# Substitutions in a minibinder against a bacterial plasmid stabilization protein

The starting design is a 92-residue minibinder that lays one strand and one helix against its target, a bacterial plasmid stabilization protein. All structures and binding effects here come from prediction, and none from measurement.

Target sequence: MNIVLHKDFIKAYKKLRSAQREKFKERRNLFLENPFHPILHNHSLQGRFYGYRSINVAGDLRVIYKMISEDTCLFVTIDTHSNLYQ

Starting design: MVKVRKEIKGRVIVEVSFVKEGDKLKLEIDIEVIETGRRLSAVVKFKEDVTEEEIEEALEDIEVVLEDLLEDAKLAKEIVEFAREVIKEARQ

The binder's fourth strand pairs with the target's N-terminal strand: binder S41 and V43 make backbone hydrogen bonds to target I3, L5 and K7. On the binder's first helix, V65 and L69 cover a patch that includes target I10, Y13 and F24. Binder D61 forms a salt bridge with target K14, as binder D68 and E71 do with target K25. Each trial alters the template, meaning the best design so far.

## V65M

Is V65M predicted to bind better than the template, worse, or the same? Far worse. Binder V65 rests against target I10 and Y13, and methionine keeps both while reaching target L5. The longer side chain may crowd a space that valine already fills, so an added contact need not be a gain. Valine stays.

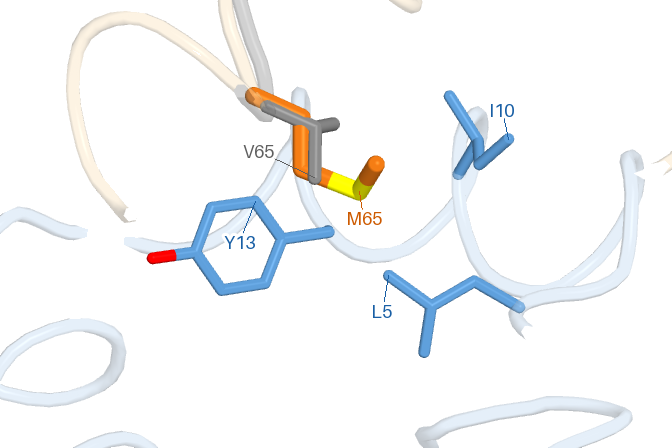
Binder V65M beside target L5, I10 and Y13, with the old side chain gray, the new one orange and target residues blue. Only one of the repeated predictions is pictured each time, with dashes for its possible hydrogen bonds; the discussion ignores those that don't recur across predictions.

## R39F and S41F

Do R39F and S41F together strengthen predicted binding? No, it becomes far weaker. In the template, binder R39 touches target N2, while binder S41 lies against target V4 amid the strand pairing. The variant cannot be placed reliably on the target. Two bulky rings may obstruct the pairing, but neither can be blamed alone, and both are dropped.

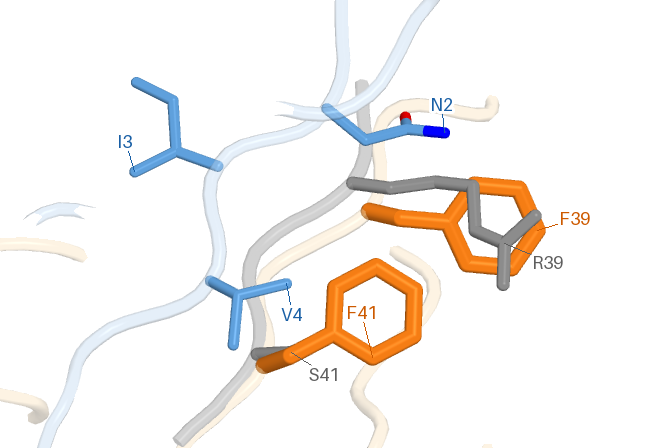
Binder S41F and R39F with target N2, I3 and V4.

## R39K

Would R39K tighten or loosen the modelled grip? Likely neither. Lysine lies against target N2 as arginine does, and both are long and positively charged, which plausibly explains the tie. The template keeps R39.

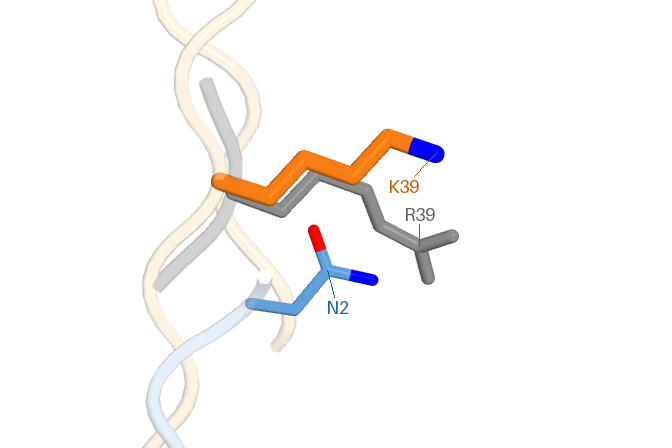
Binder R39K next to target N2.

## A42Y and D68W

If built, would a variant with A42Y and D68W beat the template? Probably not; it is predicted to fall far short. Binder A42 only grazes target L5 and I10, while binder D68 hydrogen-bonds to target Y13 and pairs its charge with target K25. No dependable complex emerges for the variant. Crowding, lost polar contacts or both could be responsible, and neither substitution is kept.

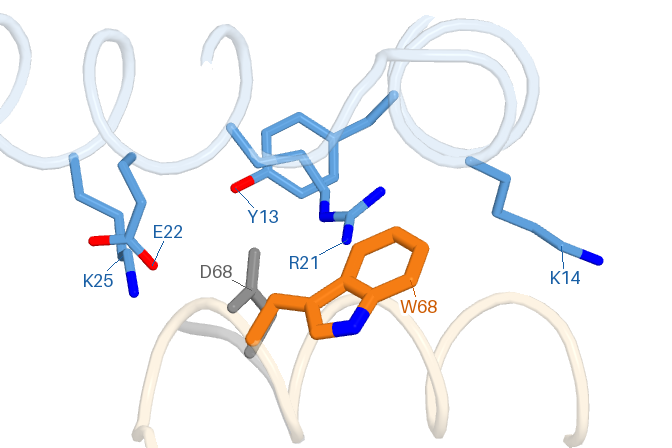
Binder D68W among target Y13, K14, R21, E22 and K25.

## V65F

How does V65F affect computed binding? It impairs it severely. The ring keeps target Y13 and reaches L5 and F24 but gives up I10, and binder L69 loses touch with target K25. Methionine and phenylalanine are both hydrophobic and larger than valine, suggesting that size is the difficulty here. The template is unchanged.

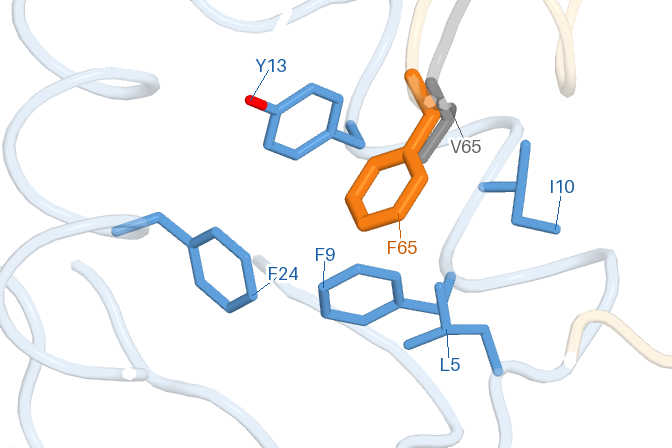
Binder V65F with target L5, F9, I10, Y13 and F24.

## V33I and I62T

With V33I and I62T, is predicted binding better, worse, or the same? Better. Binder position 33, on the third strand, has no lasting target contact before or after, and position 62, on the first helix, only brushes target I10 either way.

The differences appear elsewhere. Binder R39 gains backbone hydrogen bonds with target N2 and I3, and binder L40 now meets target I3. Binder D68 loses its salt bridge to target K25 but escapes the like charge of target E22, and binder L69 leaves K25 too. A subtle repacking may extend the strand pairing, though this trial cannot say which substitution matters. Both enter the template.

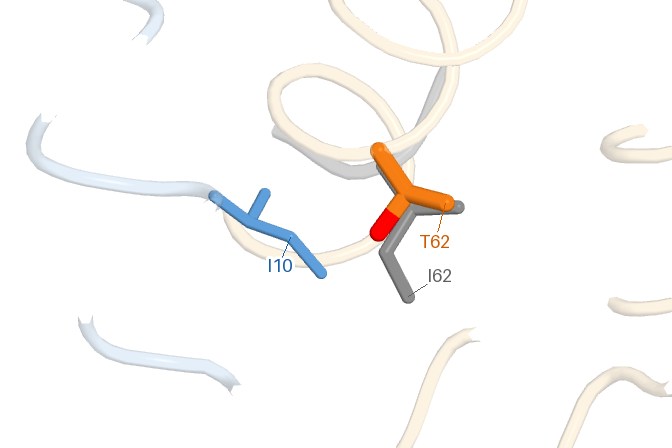
Binder I62T near target I10.

## R39Q and V43F

Do R39Q and V43F strengthen binding in the model? No, it weakens. Glutamine preserves arginine's contacts with target N2 and I3. Phenylalanine keeps valine's backbone bonds and its contact with target V4, adding target H6 and L74, while binder D68 gains a salt bridge to target R21. These contacts do not explain the loss. The pair is set aside.

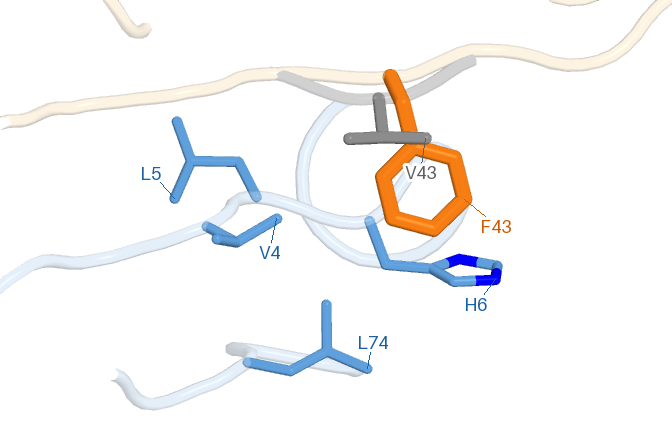
Binder V43F with target V4, L5, H6 and L74.

## T62Y and D68Q

Would T62Y with D68Q tighten or loosen the predicted grip? Loosen it, greatly. Tyrosine settles against target I10, while glutamine touches target Y13 and R21 without aspartate's hydrogen bond to Y13. Binder L69 and E71 regain target K25, but the binder loses a hydrogen bond to target N2 and packing against I3 and L5. The ring may displace the helix, or the aspartate may be missed. Neither substitution carries forward.

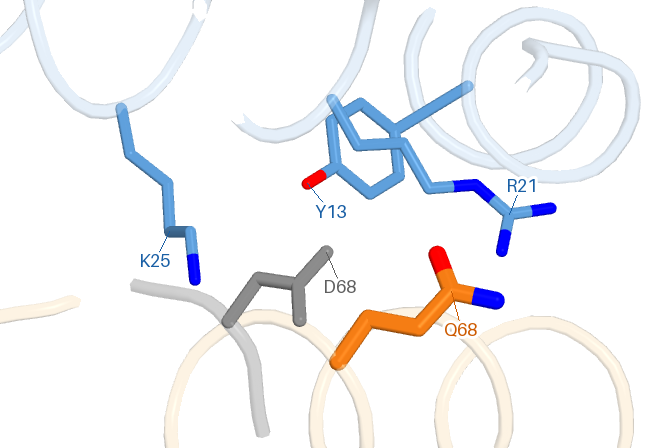
Binder D68Q beside target Y13, R21 and K25.

## R38E and V64E

Would a binder carrying R38E and V64E outdo the template? Probably not; it is expected to fall short. Binder position 38 loses its contact with target L32. Binder position 64 trades packing on target Y13 for salt bridges to target K14 and R21, and binder R39 loses its backbone bonds to target N2 and I3. Exposed salt bridges compete with water and may not repay those losses. The template stands.

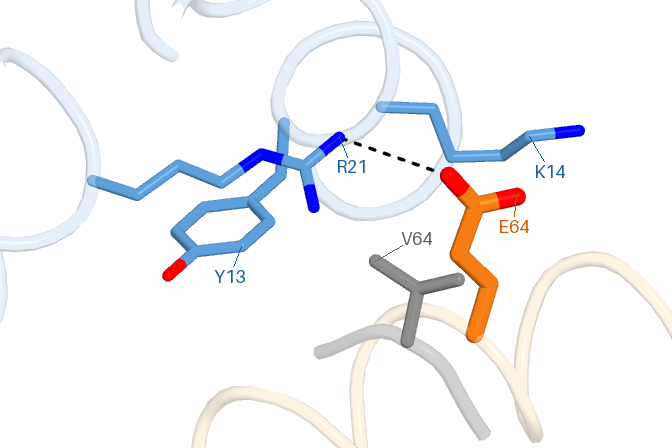
Binder V64E with target Y13, K14 and R21.

## R39S and D68I

What do R39S and D68I do to predicted binding? They impair it badly. The variant has no trustworthy placement, so only the old contacts guide us. Serine could in principle keep binder R39's backbone bonds, but isoleucine has no polar group to replace binder D68's hydrogen bond to target Y13. That is a plausible cause, though not an isolated one. Both are discarded.

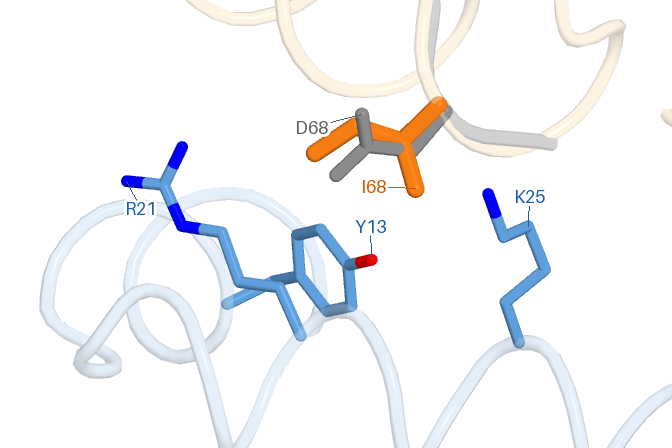
Binder D68I near target Y13, R21 and K25.

## A42I and V43T

Is a variant with A42I and V43T computed to bind better, worse, or the same? Worse. Isoleucine presses on target L5 and I10, which alanine only skims, and threonine retains valine's contacts. Farther along the strand, binder R39 loses its backbone bonds and binder L40 leaves target I3. Added bulk at position 42 might pry that end open, although threonine could contribute. Neither is adopted.

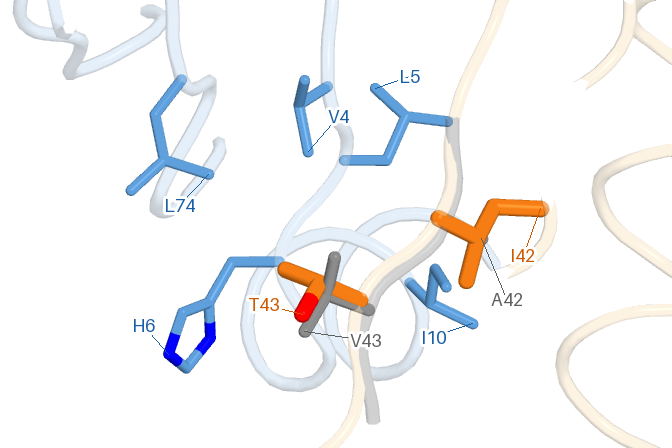
Binder V43T and A42I with target V4, L5, H6, I10 and L74.

## T62I

Does T62I strengthen predicted binding? No, it stays about the same. Restoring isoleucine turns a glancing contact with target I10 into firmer packing. This variant differs from the start only by V33I yet matches the template, so V33I is the likelier source of the earlier gain, perhaps acting through the binder's own fold. The template keeps T62.

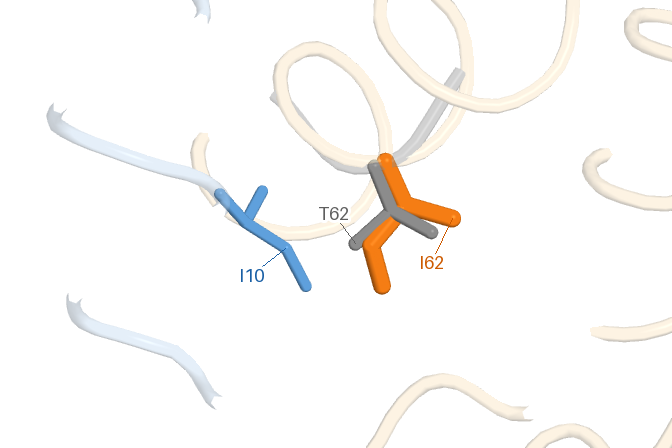
Binder T62I beside target I10.

## R39Y

Would R39Y tighten or loosen the computed hold? Likely neither. Tyrosine reproduces arginine's contacts with target N2 and I3, and binder D68 picks up a salt bridge to target R21. Binder position 39 seems to work mainly through its backbone, which would explain why quite different side chains serve. Arginine remains.

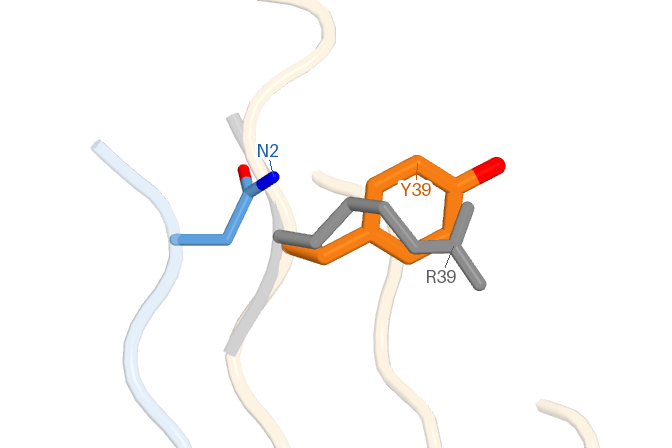
Binder R39Y next to target N2.

## R38Y

If made, would R38Y beat the template? Probably not; its predicted binding is weaker. Tyrosine still touches target L32, but binder R39 loses its hydrogen bond to target N2, and binder V65 and L69 come off target L5. The helix gains contacts with target K14 and R21 while bringing binder D68 near the like-charged target E22. The binder may be shifting into a poorer fit, and R38 stays.

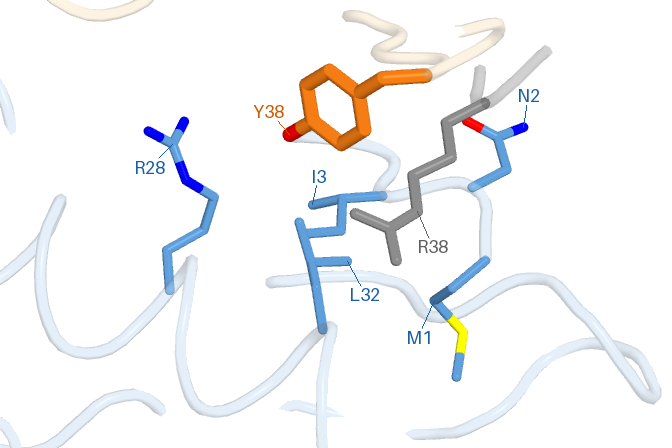
Binder R38Y among target M1, N2, I3, R28 and L32.

## R39P

How does modelled binding respond to R39P? It is greatly impaired. Proline still touches target N2, but the hydrogen bonds to target N2 and I3 vanish, along with some packing on target I3 and L5. Unlike arginine, lysine or tyrosine, proline lacks a backbone NH and restricts the chain's shape, which probably disrupts the strand pairing. It is not kept.

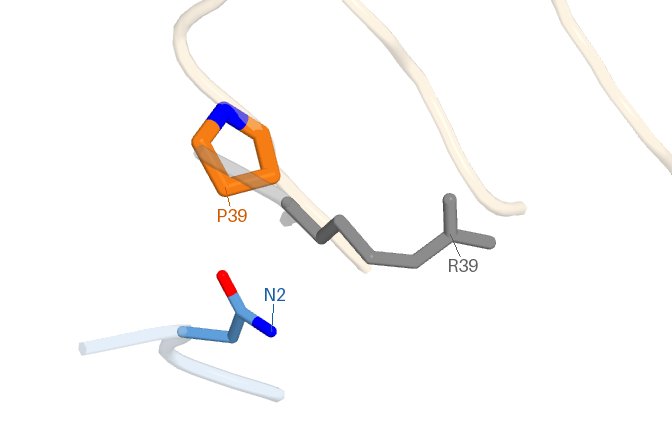
Binder R39P beside target N2.

## E71N

Does E71N leave predicted binding better, worse, or the same? About the same. In this template, the binder's loop residue E71 only just reaches target R28 and N29, and asparagine makes no persistent contact. There is apparently little to lose. The template retains glutamate.

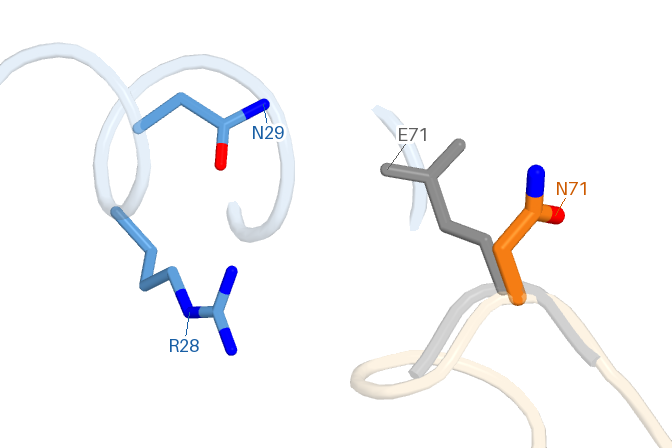
Binder E71N with target R28 and N29.

## V43S

Is V43S expected to strengthen binding? No, it stays about level. Serine gives up packing against target V4, and binder L69 loses a hydrogen bond to target R28, but the backbone bonds to target L5 and K7 persist. Those bonds appear to matter more than valine's side chain. The template is unchanged.

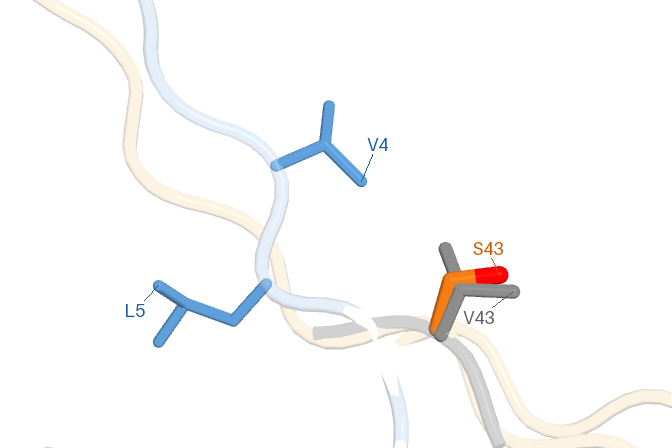
Binder V43S near target V4 and L5.

## A58M

Would A58M tighten or loosen the predicted grip? Tighten it. Binder A58, on the first helix, makes no sustained target contact, whereas methionine reaches target K7, I10 and K11. Binder D68 also gains a salt bridge to target R21. The flexible, nonpolar side chain probably suits I10 and the hydrocarbon stems of the two lysines, extending the interface without crowding its center. A58M joins the template.

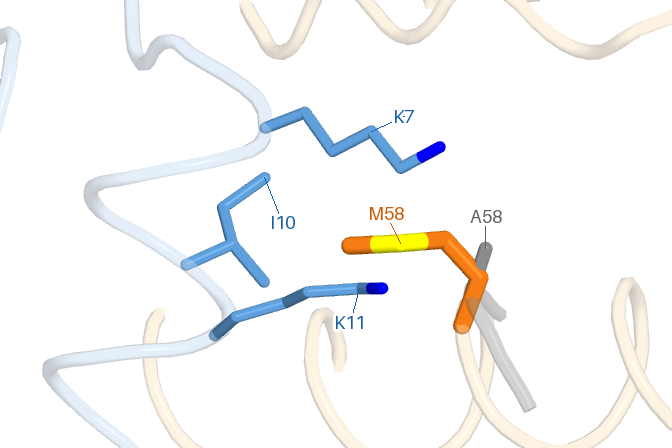
Binder A58M with target K7, I10 and K11.

## The design with V33I, A58M and I62T

The best design overall carries these three substitutions. It is predicted to bind far better than the start, and its interface is modelled with confidence.

Final sequence: MVKVRKEIKGRVIVEVSFVKEGDKLKLEIDIEIIETGRRLSAVVKFKEDVTEEEIEEMLEDTEVVLEDLLEDAKLAKEIVEFAREVIKEARQ

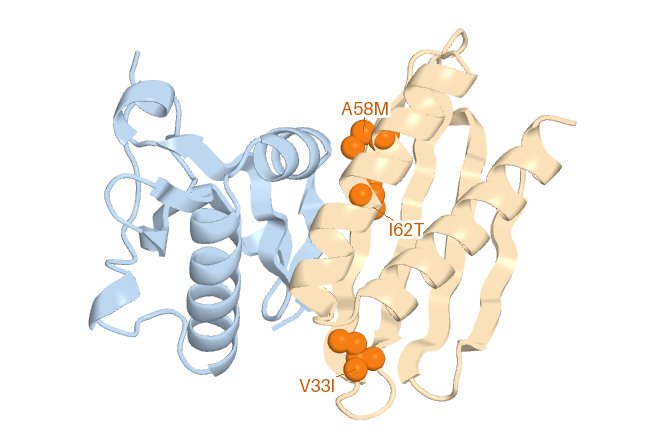
The whole final complex, with the target pale blue, the binder pale orange and side chains that differ from the start as orange spheres.

## What does this target want from a binder?

The predictions favor a binder strand whose backbone, at positions 39, 41, 43 and 45, hydrogen-bonds along target N2 to K7, with binder L40 covering target I3 and L5. Binder position 39 accepts arginine, lysine or tyrosine but not proline, and position 43 accepts valine or serine. Keeping binder R38 and the small S41 and A42 is favored, although the latter two are only ever changed alongside another substitution.

On the helix, they favor compact valine at binder position 65 against target L5, I10 and Y13, with binder L69 against target F24. Methionine suits position 58 at the edge, but methionine and phenylalanine are both to be avoided at 65. Away from the interface, isoleucine at binder position 33 appears to help indirectly.

Among polar contacts, the favored design pairs binder D61 with target K14, and binder D68 with target Y13 and R21. Every variant replacing D68 is predicted to bind far worse, though each carries a second substitution. New contacts or salt bridges are not favored when they come at the expense of the strand pairing or the close fit of the helix.